The starting design is a 72-residue minibinder against the UPF0102 protein ATK06_1604 from Corynebacterium.

Target sequence: MTQLHTRGNTAQLKNQWMQELGRQGEAFVAGYYRDRGYRIIDMNVRYRCGEIDVIAQDVDNTVVFIEVKTRTTNDFGGVESVDHRKLRKLRAAATEWLRSRPWVECRFDVVALTVMGHHVGLGGEKHWLFNVDSYQGVECGAA

Starting binder: MEEKVREVKRLFSEGKVDEAVKVVKENIEEFKKEGYVYGYMPKILGIERSALLFVDENGEVTLFIFNFRTHR

The binder lays its third strand, from L63 to H71, alongside the target strand running from K126 to S134, and backbone hydrogen bonds join the two into one sheet. From this strand, binder residues F64, F66 and F68 reach into a largely nonpolar target surface that includes F28, Y32, W128, F130 and V132. At one end, the binder's second helix meets the target's L122, G123 and E125. Elsewhere, binder E48 pairs with target R36.

Structures and effects alike are computed rather than measured, each effect coming from a comparison of predicted interfaces. Every mutant is made from the best design so far, the incumbent, and judged against it.

## Mutant 1: L63S

The swap L63S is predicted to weaken binding sharply. In the incumbent, L63 of the third strand forms backbone hydrogen bonds with target K126 and W128 and rests its side chain on H127. With serine, the binder cannot be placed reliably. Serine has the same backbone groups, so the likely losses are leucine's nonpolar bulk and its support for the strand. Leucine stays.

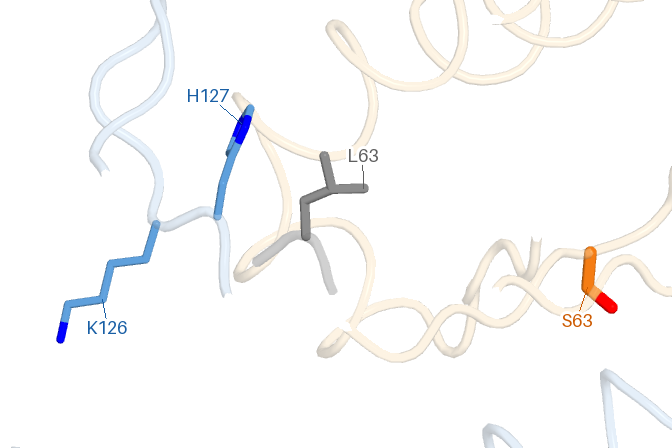
L63S overlaid on the earlier pose near target K126 and H127, with the old side chain gray, the new one orange and target residues blue. Throughout, dashed lines are the polar contacts of just the one model drawn; the text goes by what most predictions agree on, which may be fewer bonds.

## Mutant 2: E48L/F64D

With E48L/F64D, predicted affinity is far lower. The binder's loop residue E48 gives up the charge that pairs with target R36, while F64, which lies against target Q24, W128 and F130, becomes a small acid. No dependable complex emerges. Removing a salt bridge and pressing a carboxylate against aromatic rings could each be costly, and this rejected pair cannot separate them.

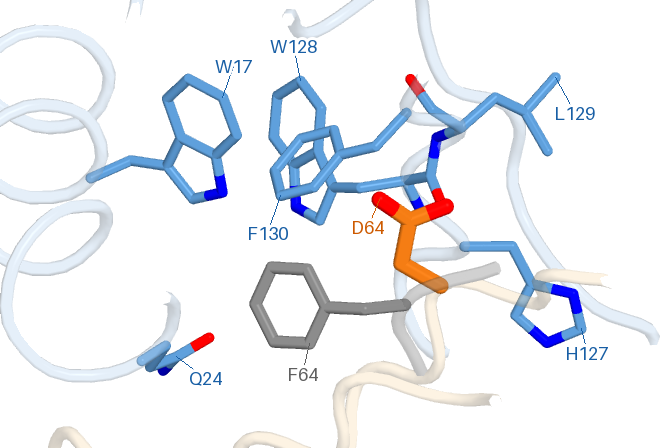
F64D overlaid on the earlier pose, among target residues including Q24, W128 and F130.

## Mutant 3: Y40R/N67F

The Y40R/N67F mutant is predicted to bind much worse. In the incumbent, Y40 of the first strand touches target D35, and N67 of the third pairs its backbone with target F130 and V132. The mutant's placement is too uncertain to show new contacts. A bulky ring might disturb the strand pairing, but neither swap is tested alone, and the pair is dropped.

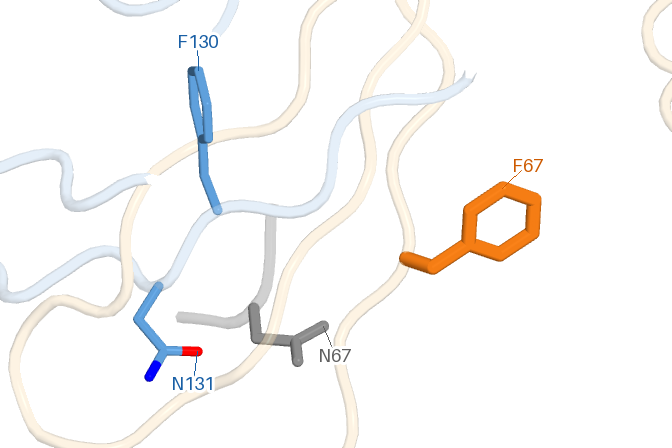
N67F superposed on the earlier pose beside target F130 and N131.

## Mutant 4: Y38F

Y38F leaves predicted affinity essentially unchanged. Tyrosine and phenylalanine at this first-strand position both lean on target F28, which suggests that the hydroxyl adds little in this design. The incumbent keeps its tyrosine.

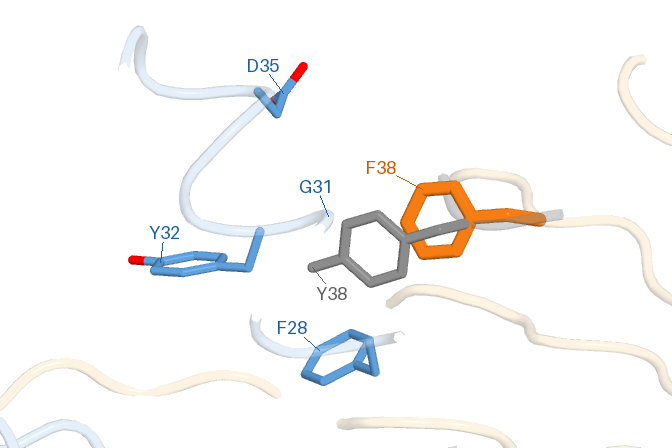
Y38F with target F28, G31, Y32 and D35.

## Mutant 5: Y38S/R69L

Under Y38S/R69L, the modelled interaction gets far weaker. Serine removes the ring that meets target F28, and leucine replaces a third-strand arginine whose backbone bonds to target V132 and S134. The binder no longer has a trustworthy position. A need for the ring would fit the tolerance of Y38F, although R69L may contribute as much or more. Neither swap is kept.

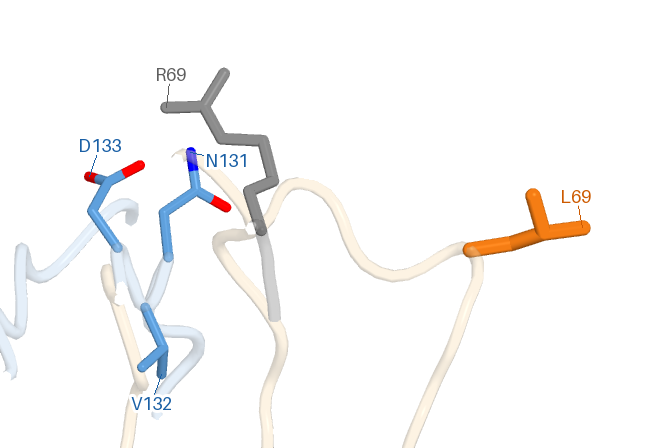
R69L overlaid on the earlier pose next to target N131, V132 and D133.

## Mutant 6: K9H/H71Y

K9H/H71Y is predicted to bind about as well as the incumbent. Position 9, in the binder's first helix, has no lasting contact with the target as either residue. H71, at the end of the third strand, hydrogen bonds to target D133, lies against D133 and Y135, and pairs its backbone with S134. Tyrosine retains only the Y135 contact, and binder V61 also parts from target E125. These losses have little apparent cost, so this end of the strand may be forgiving. The incumbent stands.

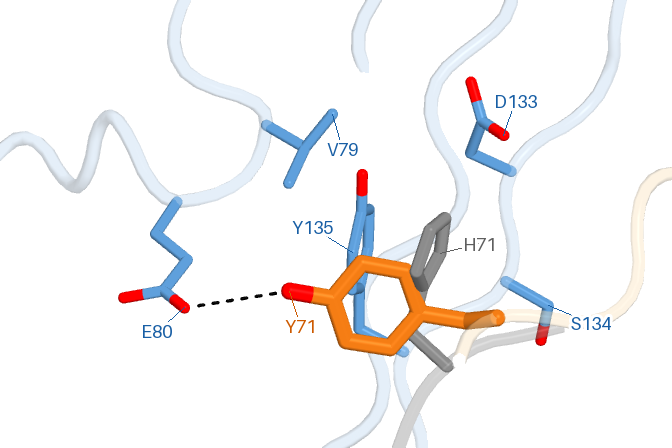
H71Y with target residues including D133, S134 and Y135.

## Mutant 7: E48I

On its own, E48I is predicted to weaken binding greatly. Isoleucine cannot reproduce the salt bridge from this binder loop to target R36, and no reliable bound arrangement is found. The charge pair probably helps to locate the binder, though a branched nonpolar residue may also distort the loop. By extension, E48L could have contributed to the result of mutant 2. Glutamate is retained.

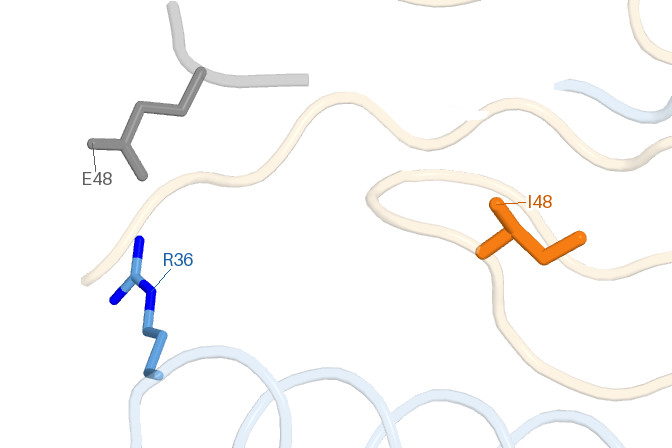
E48I superposed on the earlier pose beside target R36.

## Mutant 8: F68I

With F68I, predicted affinity is far higher. This third-strand side chain touches target F28, Y32 and V132 both before and after the swap, so its partners alone do not explain the gain. Shape is a plausible reason: isoleucine is compact and branched at its beta carbon, which suits a strand and may let it sit more snugly between the target's helix and sheet. The mutant becomes the incumbent.

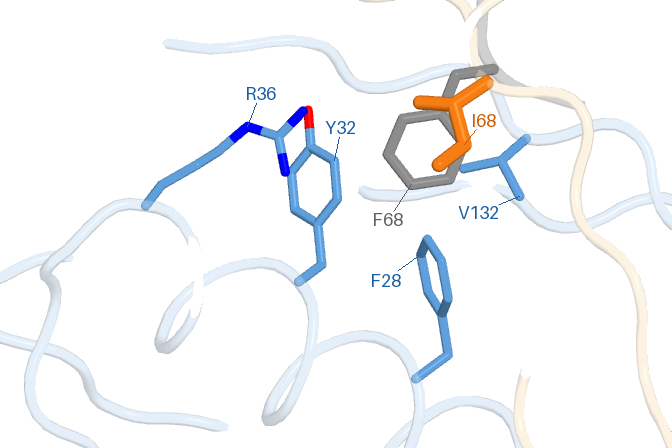
F68I among target F28, Y32, R36 and V132.

## Mutant 9: F66D

F66D makes the modelled interaction much weaker. From the middle of the third strand, F66 reaches target F28, L113, F130 and V132, whereas aspartate reaches only V132. The disturbance spreads: binder E48 loses its salt bridge, N67 its backbone bond to target V132, and I68 its contact with target F28. New contacts from binder Y38 to target D35 and R36, and from binder L52 to target F28, do not compensate. This nonpolar patch appears poorly suited to a short, charged side chain, and F66 stays.

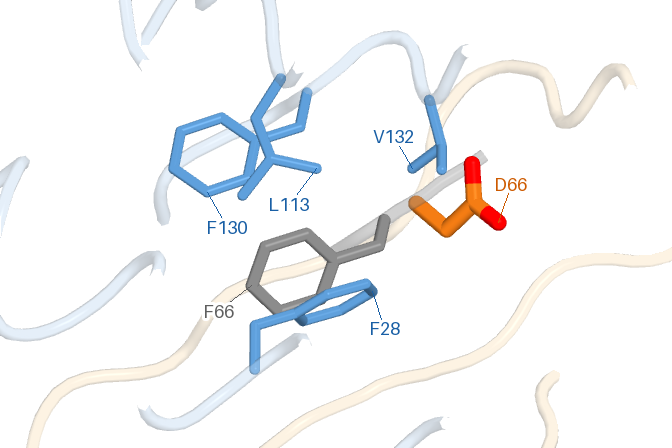
F66D facing target F28, L113, F130 and V132.

## Mutant 10: I68M

The I68M mutant is predicted to bind worse. Methionine keeps isoleucine's contacts with target F28 and Y32 but loses V132. Binder T70 also loses a hydrogen bond to target Y32, while binder L52 gains contact with target F28. Since both side chains are nonpolar, the difference probably lies in how well a flexible, unbranched chain fills the space. Isoleucine is kept.

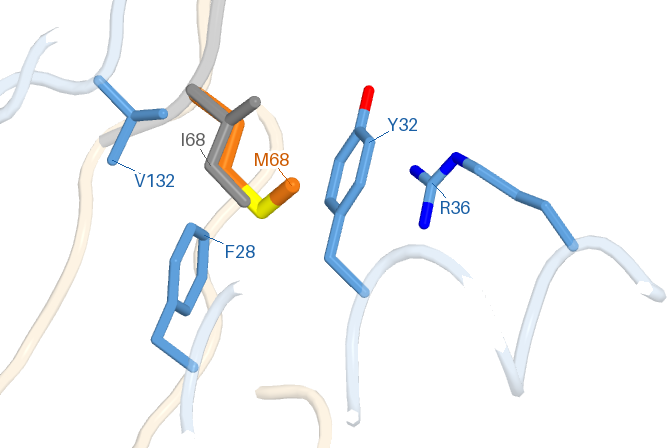
I68M with target F28, Y32, R36 and V132.

## Mutant 11: F64Y

The swap F64Y is predicted to strengthen binding. The ring still lies against target Q24, W128 and F130, and the residue now also hydrogen bonds to Q24. Tyrosine seems to suit a site where aromatic side chains border a polar one, since it adds a hydroxyl without giving up the ring. Y64 joins I68 in the incumbent.

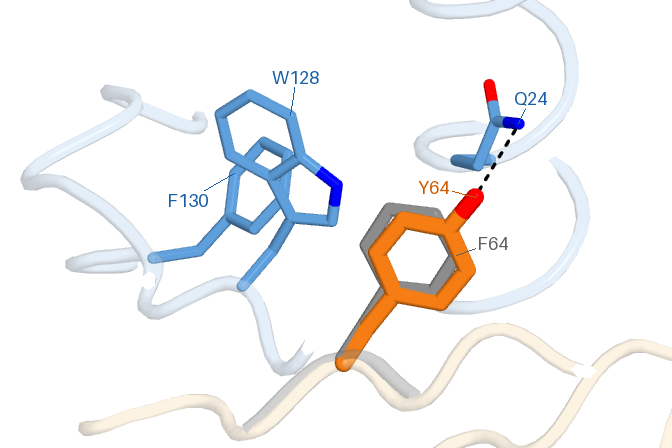
F64Y beside target Q24, W128 and F130.

## Mutant 12: I68M with Y64 present

When I68M is made in the updated incumbent, predicted affinity is far lower. Methionine now touches only target Y32, losing both F28 and V132, and a new hydrogen bond from binder Y40 to target D35 does not make up the difference. The penalty exceeds that in mutant 10, suggesting that the cost of a swap depends on the residues around it. The incumbent is unchanged.

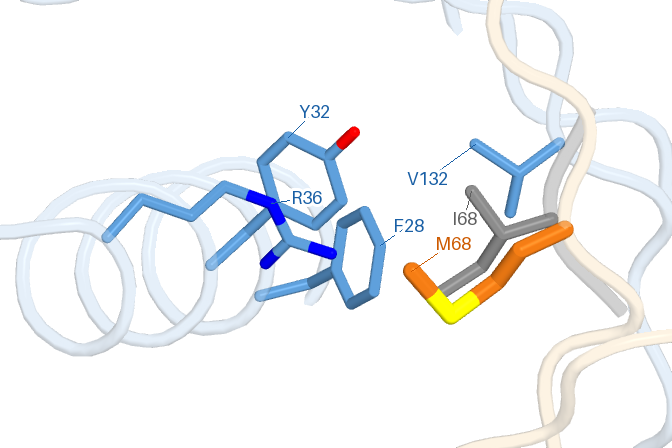
I68M shown against target F28, Y32, R36 and V132.

## Mutant 13: I68Y

I68Y is predicted to weaken binding by a wide margin. Tyrosine touches target F28, Y32 and V132 just as isoleucine does, but contacts shift elsewhere. Binder Y36 and L52 leave target A27, and binder N67 loses a hydrogen bond to target N131. In exchange, binder Y40 bonds to target D35, while binder F54 and Y64 meet target Q24 and L21, respectively. A large ring may force the binder to sit differently, which would also fit phenylalanine's poorer showing here. I68 remains.

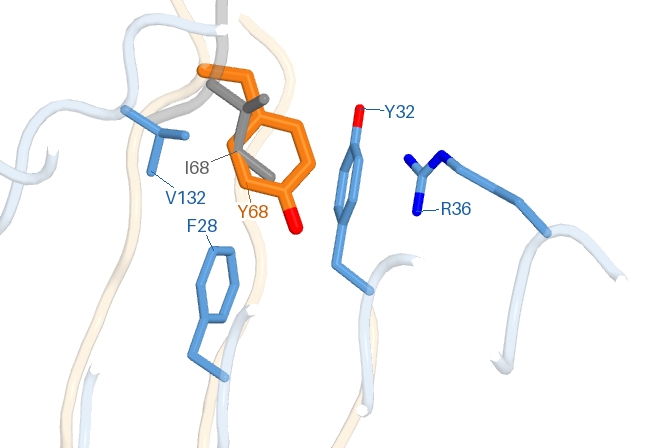
I68Y among target F28, Y32, R36 and V132.

## Mutant 14: V21N

After V21N, the modelled interaction is much weaker. Valine, in the binder's second helix, rests against target E125, whereas asparagine makes no persistent contact. The hydrogen bond from binder Y64 to target Q24 disappears too. Asparagine is polar and a poor helix former, so it may unsettle the way this helix sits against the target. The swap is discarded.

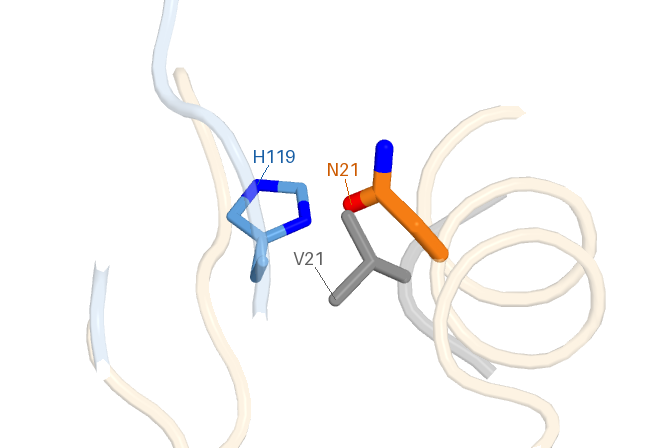
V21N near target H119, with the old binder overlaid on the new pose.

## Mutant 15: Y40R/F54R

The Y40R/F54R mutant is predicted to bind better. Arginine at binder position 40 keeps tyrosine's contact with target D35 and adds a salt bridge to it, although it also comes near the like charge of target R36. On the binder's second strand, F54 has no stable contact in the incumbent, and R54 only grazes target E20 and Q24.

The salt bridge is an appealing explanation, but neither swap is isolated. Y40R also appears in mutant 3, whose result may therefore reflect N67F or the different background. Both arginines are carried forward.

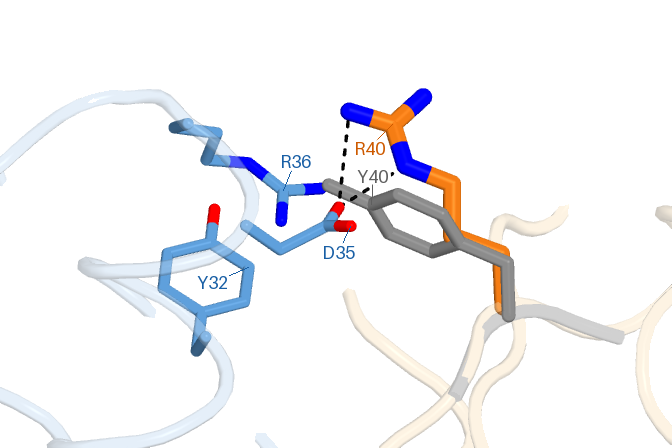
Y40R beside target Y32, D35 and R36.

## Mutant 16: R40K/I65W

R40K/I65W makes no appreciable difference to predicted affinity. Lysine still touches target D35 but forms no salt bridge. On the third strand, tryptophan preserves isoleucine's backbone bonds to target W128 and F130 and its contact with L129, and it adds packing and a hydrogen bond with H127. Binder V61 gains contact with target E125 and a backbone bond to K126, and binder L52 meets target F28. Binder D18 loses its hold on target L122 but also escapes the like charge of E125. Gains and losses may cancel, and the incumbent is retained.

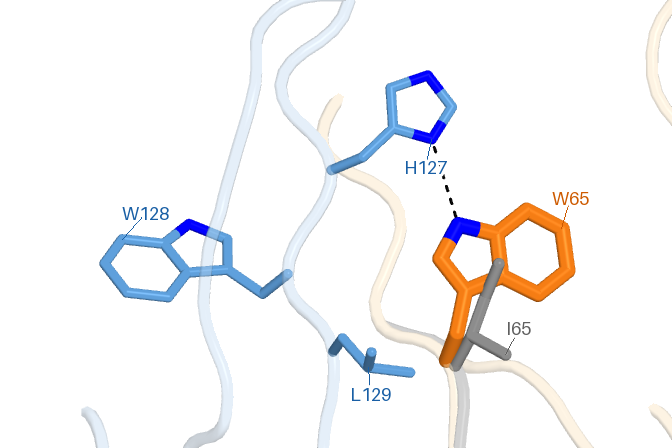
I65W alongside target H127, W128 and L129.

## The best design and what the target wants

The best design of the series carries Y40R/F54R/F64Y/F68I and is predicted to bind far better than the start. Its interface is modelled with confidence. Binder Y64 still lies against target Q24, although the hydrogen bond seen in mutant 11 is not evident.

Final binder: MEEKVREVKRLFSEGKVDEAVKVVKENIEEFKKEGYVYGRMPKILGIERSALLRVDENGEVTLYIFNIRTHR

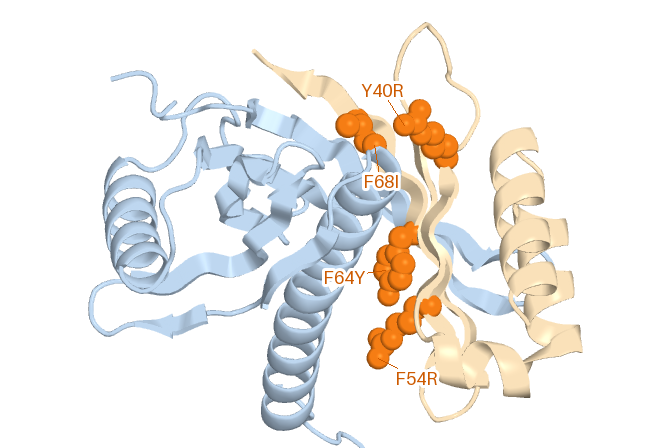
The whole final complex, with the target pale blue, the binder pale orange and the side chains that differ from the start as orange spheres.

The predictions favor a binder that extends the target's sheet and covers the neighbouring nonpolar surface with well-fitted side chains. On the binder's pairing strand, that means leucine at 63, an aromatic ring at 64 with tyrosine preferred, phenylalanine at 66 and compact, branched isoleucine at 68. Around this core they favor valine at 21 and glutamate at 48, opposite target R36. Either tyrosine or phenylalanine serves at 38, and arginines at 40 and 54 are favored as a pair, with the first facing target D35. Binder positions 9, 65 and 71 appear more tolerant, though each is changed only alongside another swap.

The predictions argue against small polar or acidic residues at binder positions 21, 63 and 66, and probably at 38 and 64. They also disfavor a nonpolar replacement for E48, and either methionine or an aromatic ring at 68, where shape appears to matter as well as nonpolar character.